The target is a TetR/AcrR family transcriptional regulator from Streptomyces.

Target sequence: MHLIRASLDPAARTARLRTESPVCQVVIRAAEADLAAGGAHNVNMLAAGAGVAAAGLTAWLAQERDVDAAVIIADFEKGAAIQGIPHDPLVQMLKTLLTGPTGMQQTAEFMVRLLHDDEEAFYDLIVDLAHYIATCVGLLAAHGISSRDDTLEALDDMLETFYR

Starting minibinder sequence: MSKVFKSWFVSDAPIVVSMKDVLDYVNNKKISNEEKLKYLKEQIKKVVESDQSPATIFMLFSNLSLEAERLQ

Here is the predicted structure of the unmutated complex.
Amino acid sequence: MHLIRASLDPAARTARLRTESPVCQVVIRAAEADLAAGGAHNVNMLAAGAGVAAAGLTAWLAQERDVDAAVIIADFEKGAAIQGIPHDPLVQMLKTLLTGPTGMQQTAEFMVRLLHDDEEAFYDLIVDLAHYIATCVGLLAAHGISSRDDTLEALDDMLETFYR
Amino acid sequence: MSKVFKSWFVSDAPIVVSMKDVLDYVNNKKISNEEKLKYLKEQIKKVVESDQSPATIFMLFSNLSLEAERLQ
């Protein structure tokens, strides 16, 4: 939840992939905790939690708009392209994740390989997921489906069992 | 809260993979890395075949994949 709340901070919308953004600070704190513990558990849990939150919110929006989840992702991709912010790895990952259990396995393996092979790209993916989640939360509120606070409470309730 | 959103996280199906049991196995110094990797692949197969929620399935894949990568 700290990652998601950080992505809703107005400073996050103007920040680039820099250590000064609120979202990047959440990622850095998780990485520092992992360095102290000698592993990657916290950053991996952060990425996995962000992935399932993004997927769940995408499915929610798709149901309320009576469209396929792919339409929700495509609308995000179009909005990002207009602003000159490419999200190609994020878009491909979400499409794969939403195909079912085999796609979820492929996505989890991709994220772990990315963490091992290109740690900076892994952290950038978490930041991109956080911004996508913030967009979904904003759309749910803008459409009168669920307020920002109600959506954050729903995410808290659902993710609590997985982050214990 | 949408029922589709809730269904991403909640399932009535029994849990078929325990990460506590997995971590106990892979942290056992008497077990070779080859045996640990074989065990992890078997656990991943159980997750693929389970009726657990999408969120549970993805979280298990993420944790199992992390442990498998650490052994290679």

Every structure and outcome here is a computational prediction, not a measurement.

## Step 1: Phe5 and Ile57

Q: True or false: giving the binder aspartate in place of Phe5 and valine in place of Ile57 strengthens predicted binding.

A: False; predicted binding gets far weaker. Phe5 nestles among the target's Gly56, Leu57, Trp60, Ala154, Leu155 and Met158, whereas aspartate only grazes target Trp60 and Gln63. Val57 keeps the contact with target Met104, so the likelier cause is trading a ring for a charge at a hydrophobic pocket.

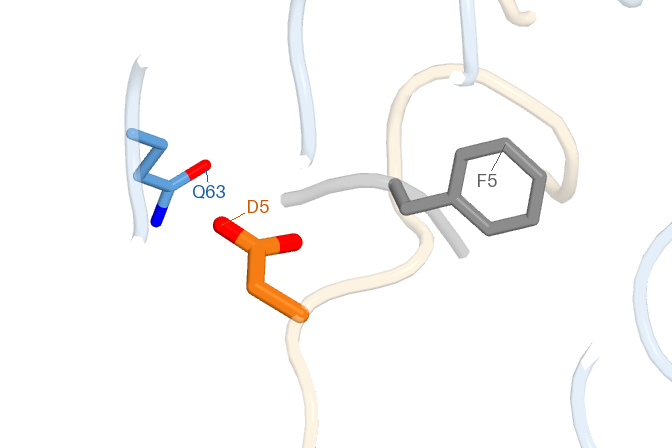
Aspartate (orange) in place of Phe5 (gray) near target Gln63 (blue), with the old binder laid onto the new pose. Throughout, dashed lines are the polar contacts of just the one model drawn; the description keeps to bonds found in a majority of the models.

## Step 2: Phe58 and Leu66

Q: If we put methionine in place of Phe58 and asparagine in place of Leu66, do we lose predicted affinity?

A: Yes, computed affinity falls. Methionine keeps most of the ring's partners but loses target Leu97. Leu66 rests against target Ala40 and Asn44, which the polar asparagine merely brushes. Looser packing at either site could be responsible.

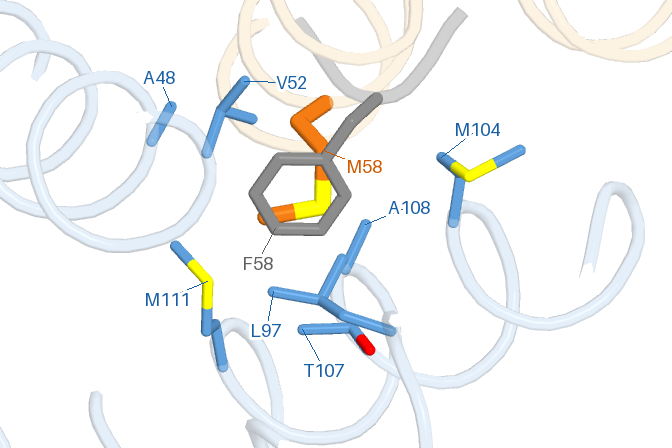
Methionine in place of Phe58, with target Ala48, Val52, Leu97 and Met104.

## Step 3: Ser62 and Asn63

Q: Does tryptophan in place of Ser62, with isoleucine in place of Asn63, hurt or help modelled binding?

A: Neither; the prediction is about the same, and the incumbent stays. Like serine, tryptophan hydrogen-bonds to target Asn44, and it adds packing against target Ala47, Ala48, Ala108, Met111 and Val112. Ile63 gives up faint contacts with target Asn44 and Met45. There seems to be room for bulk at position 62.

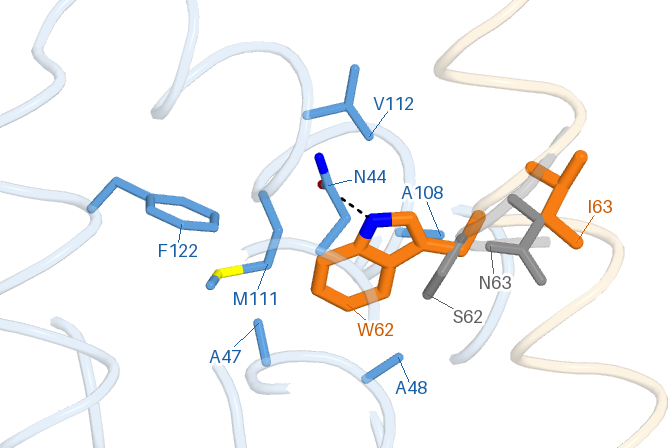
Tryptophan in place of Ser62 and isoleucine in place of Asn63, with target Asn44, Ala108 and Met111.

## Step 4: Ser2 and Phe61

Q: Is the variant with phenylalanine in place of Ser2 and tyrosine in place of Phe61 predicted to bind more strongly?

A: No, it is predicted to be far weaker. In the incumbent, Ser2 touches target Trp60 and hydrogen-bonds to target Gln63, while Phe61 lies against target Met104 and Gln105. A phenylalanine side chain cannot hydrogen-bond, but the variant's placement is too uncertain to show what causes the drop.

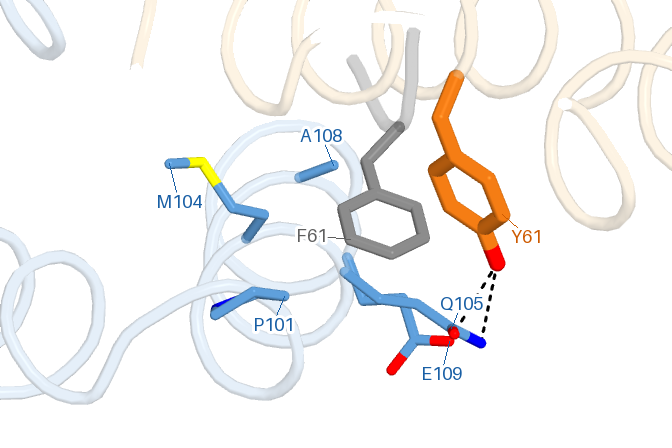
Tyrosine in place of Phe61, with target Pro101, Met104 and Gln105.

## Step 5: Met1 and Ser62

Q: With leucine in place of both Met1 and Ser62, does the binder retain less predicted affinity than the incumbent?

A: Yes, it is expected to retain far less. Leu1 exchanges target Met158 for Trp60. Leu62 reaches target Ala47, Ala48, Ala108 and Met111, but its backbone no longer bonds to target Asn44. The binder's Phe5, Phe9 and Ile57 also lose contacts, so the pair may unsettle the wider fit.

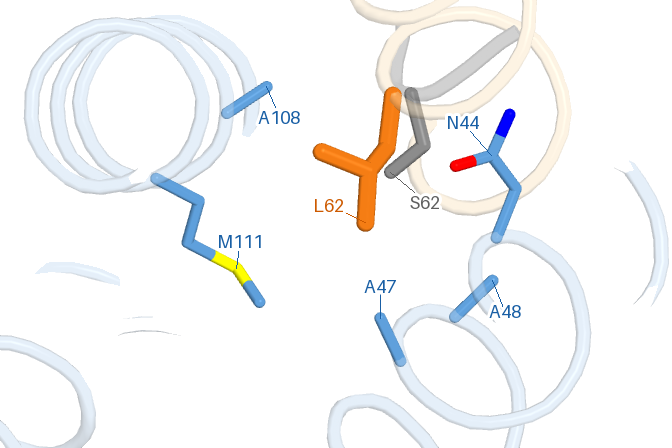
Leucine in place of Ser62, with target Asn44, Ala48 and Met111.

## Step 6: Ser18 and Gln52

Q: True or false: aspartate in place of Ser18 and methionine in place of Gln52 strengthen computed binding.

A: True, predicted binding improves, and this variant becomes the incumbent. Both positions lie in binder loops with no lasting contact with the target before or after, so the contacts do not explain the gain.

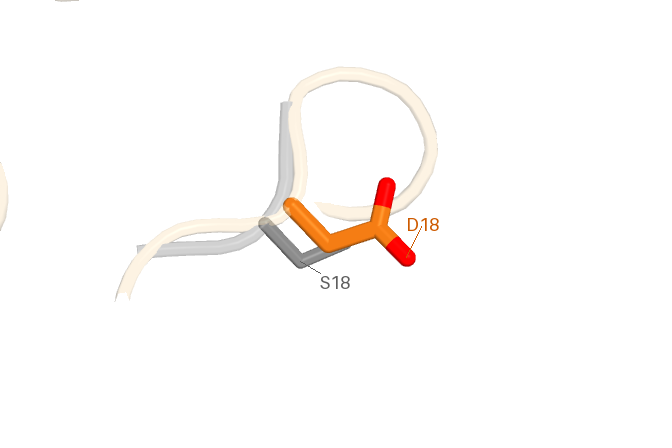
Aspartate in place of Ser18, with no target residue close enough to draw.

## Step 7: Phe5 and Phe58

Q: If we put methionine in place of Phe5 and asparagine in place of Phe58, do we lose modelled affinity?

A: Yes, predicted affinity falls sharply, and the variant cannot be placed reliably. The incumbent's Phe5 fills the pocket by target Trp60, and Phe58 sits among target Val52, Leu97 and Met104. Removing both rings plausibly strips out the main hydrophobic anchors.

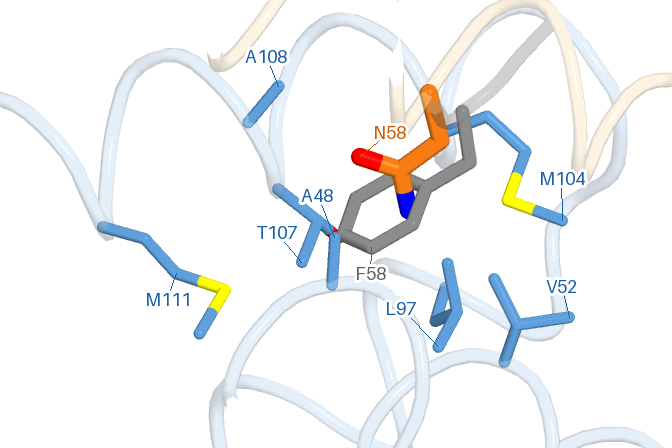
Asparagine in place of Phe58, with target Val52, Leu97 and Met104.

## Step 8: Phe61 and Leu66

Q: Does proline in place of Phe61, with methionine in place of Leu66, hurt or help predicted binding?

A: It hurts badly in the prediction. Proline abandons target Met104 and Gln105 and, lacking a backbone amide hydrogen, may strain the binder's fourth helix. Met66 keeps leucine's partners and adds target Val112 and Leu115, making proline the likelier culprit.

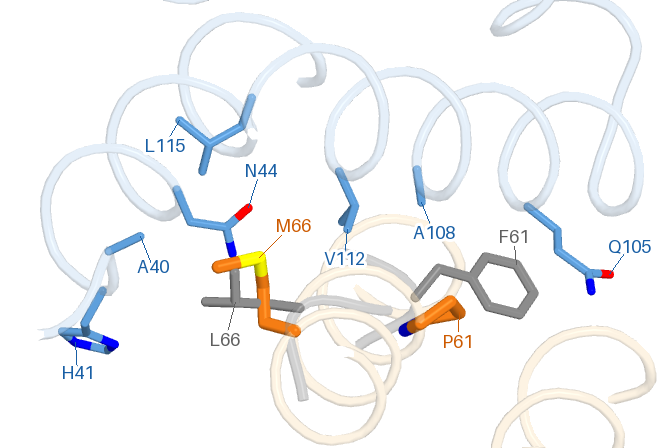
Methionine in place of Leu66 and proline in place of Phe61, with target Ala40, Asn44, Gln105 and Val112.

## Step 9: Trp8 and Leu66

Q: Should we expect a stronger binder with phenylalanine in place of Trp8 and glutamate in place of Leu66?

A: No, it is modelled as weaker. The smaller ring stays by target Ala55 and Gly56 but no longer reaches Leu98 or Met104. Glutamate hydrogen-bonds to target Asn44 and His116 while leaving Ala40. Those bonds may not repay the cost of partly burying a charge, though either substitution could contribute.

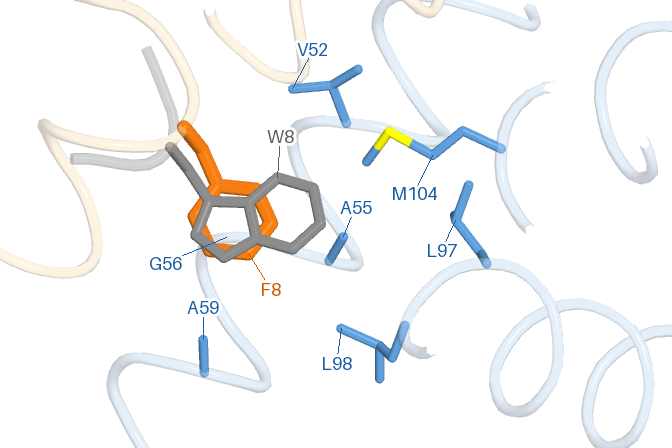
Phenylalanine in place of Trp8, with target Ala55, Gly56, Leu98 and Met104.

## Step 10: Ser62 and Ser65

Q: With asparagine in place of Ser62 and alanine in place of Ser65, does the binder retain less computed affinity than the incumbent?

A: No, it is predicted to hold more, and both substitutions carry forward. Asn62 keeps its backbone bond to target Asn44 and adds contact with target Ala48 and Ala108. Ala65 touches target Glu109 and Val112 as serine does, and alanine's preference for helices may help.

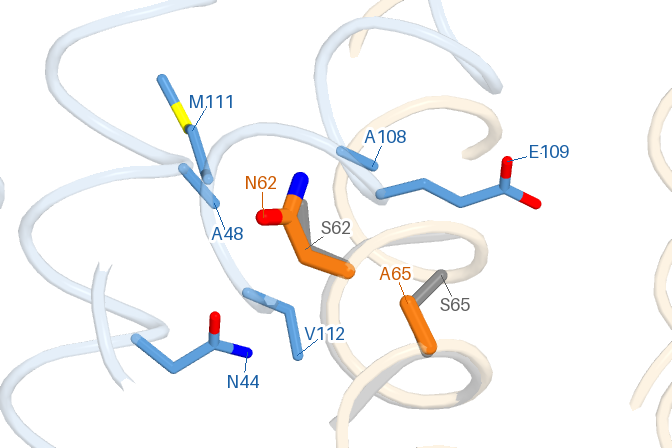
Asparagine in place of Ser62 and alanine in place of Ser65, with target Asn44, Ala48, Ala108 and Val112.

## Step 11: Phe5 and Leu66

Q: True or false: alanine in place of Phe5 and arginine in place of Leu66 strengthen modelled binding.

A: False; predicted binding is far weaker, with no trustworthy bound arrangement. Alanine is probably too small for the Phe5 pocket, and arginine brings a long, charged chain to where leucine meets target Ala40, Asn44 and Val112.

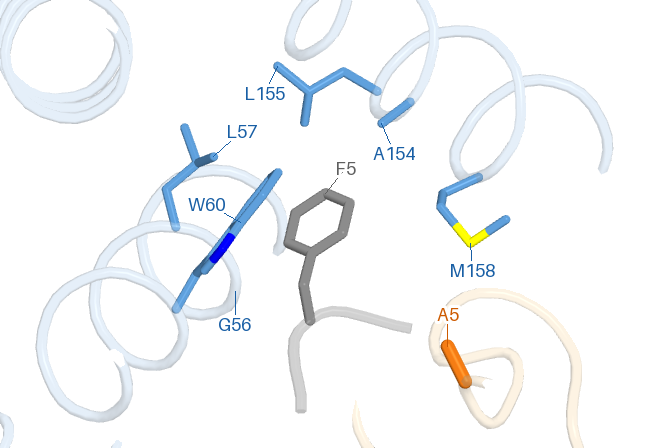
Alanine in place of Phe5, laid onto the earlier design's pose, with target Trp60, Leu155 and Met158.

## Step 12: Ile44 and Leu66

Q: If the binder takes leucine in place of Ile44 and glycine in place of Leu66, do we lose predicted affinity?

A: Yes, computed affinity drops steeply. Leu44 loses isoleucine's contact with target Gln105, and Gly66 only skims target Val112. The binder's Asn62 also loses its backbone bond to target Asn44. Glycine may both leave a gap and loosen the helix.

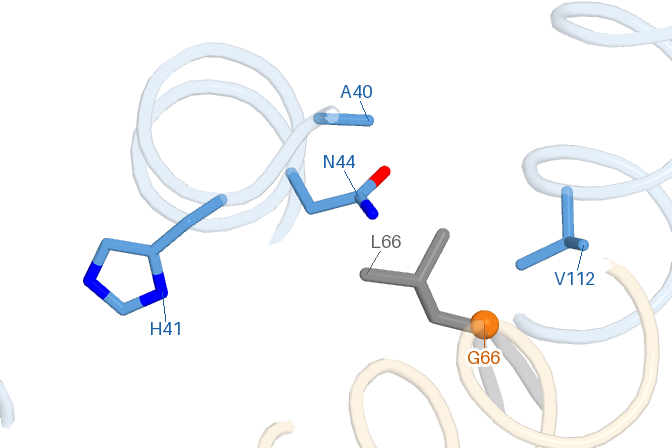
Glycine in place of Leu66, with target Ala40, Asn44 and Val112.

## Step 13: Trp8 and Phe61

Q: Does isoleucine in place of Trp8, with asparagine in place of Phe61, hurt or help computed binding?

A: It hurts predicted binding greatly. Ile8 loses target Ala55, Leu98 and Met104, while Asn61 keeps target Gln105 but loses Pro101 and Met104. The two rings flank target Met104 in the incumbent, so removing both likely uncovers hydrophobic surface.

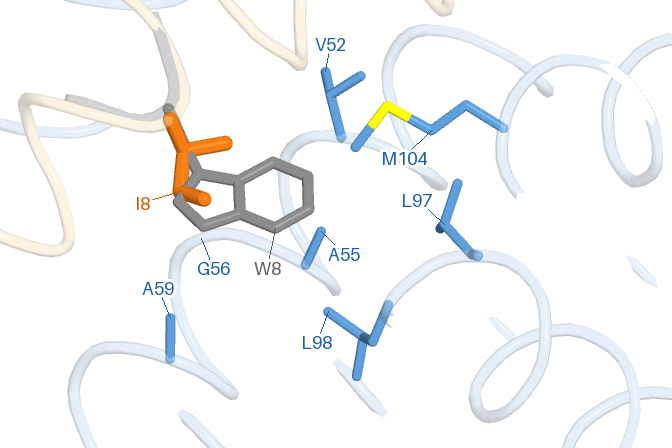
Isoleucine in place of Trp8, with target Gly56, Ala59, Leu98 and Met104.

## Step 14: Met1 and Asn62

Q: Is the variant with tyrosine in place of Met1 and isoleucine in place of Asn62 a stronger predicted binder?

A: No, it is computed to be much weaker. Tyr1 keeps target Ala154 and Met158 and adds Trp60. Ile62 stays against target Ala48 and Ala108 but loses the backbone bond to target Asn44. Its branched side chain may fit poorly, although the tyrosine cannot be ruled out.

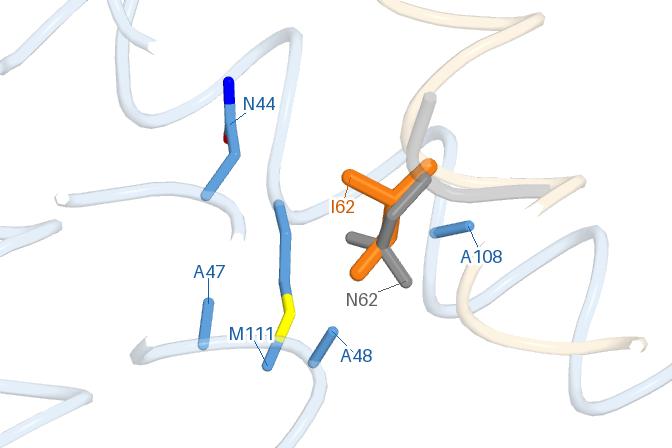
Isoleucine in place of Asn62, with target Asn44, Ala48 and Ala108.

## Step 15: Met59 and Asn62

Q: With lysine in place of Met59 and methionine in place of Asn62, does the binder retain less predicted affinity than the incumbent?

A: No, it is expected to hold more, and it becomes the incumbent. Lys59 loses target Ala48 but keeps Met45 and Phe162, adding a hydrogen bond to the latter's backbone. The flexible Met62 preserves the bond to target Asn44 and extends its packing to target Ala47 and Met111. Either or both could explain the gain.

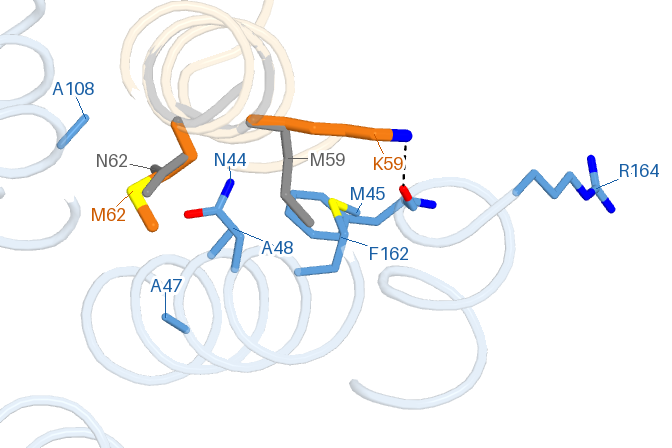
Methionine in place of Asn62 and lysine in place of Met59, with target Asn44, Met45, Ala47 and Phe162.

## Step 16: Ser2 and Trp8

Q: True or false: asparagine in place of Ser2 and phenylalanine in place of Trp8 strengthen predicted binding.

A: False; modelled binding is essentially unchanged, and the incumbent stays. Asn2 adds hydrogen bonds to target Gln63 and Glu64, while Phe8 keeps all of tryptophan's partners except target Met104. The effects may cancel, or both may be small.

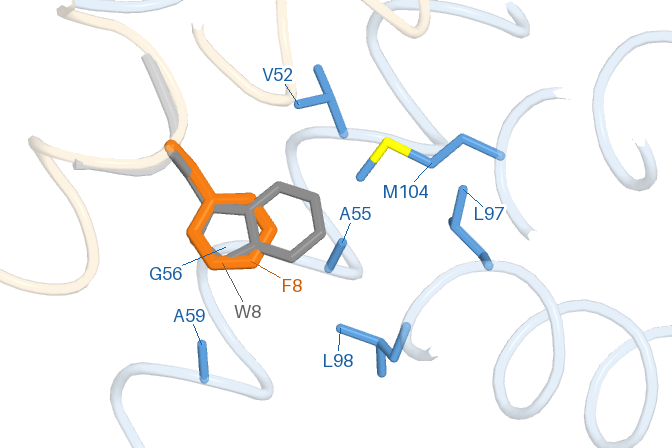
Phenylalanine in place of Trp8, with target Ala55, Ala59, Leu98 and Met104.

## What this target wants

The best design, from step 15, carries Asp18, Met52, Lys59, Met62 and Ala65. It is predicted to bind far better than the start, with a confidently modelled interface.

Final sequence: MSKVFKSWFVSDAPIVVDMKDVLDYVNNKKISNEEKLKYLKEQIKKVVESDMSPATIFKLFMNLALEAERLQ

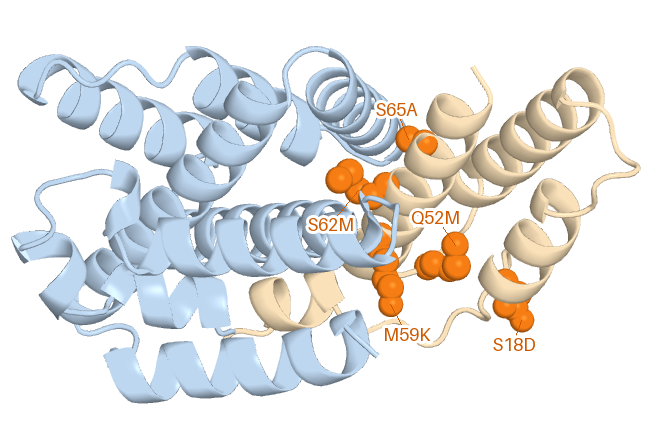
The final complex, with the target pale blue, the binder pale orange and side chains that differ from the start as orange spheres.

The predictions favor hydrophobic faces on two binder helices. On the first, Phe5 fills the pocket by target Trp60 and Leu155, an aromatic ring at position 8 covers target Ala55 and Gly56, and Phe9 meets target Val52 and Met158. On the fourth, Phe58 and Phe61 flank target Met104, and Leu66 rests on target Ala40 and Asn44.

At binder position 62, they favor added packing that preserves the backbone bond to target Asn44, as with methionine. Lysine at 59, alanine at 65 and the two loop substitutions also accompany predicted gains.

They disfavor nonaromatic residues at binder positions 5, 8, 58 and 61, leucine or isoleucine at 62, and every replacement tried for Met1 or Leu66. Because the substitutions come in pairs, each single-position preference remains an inference.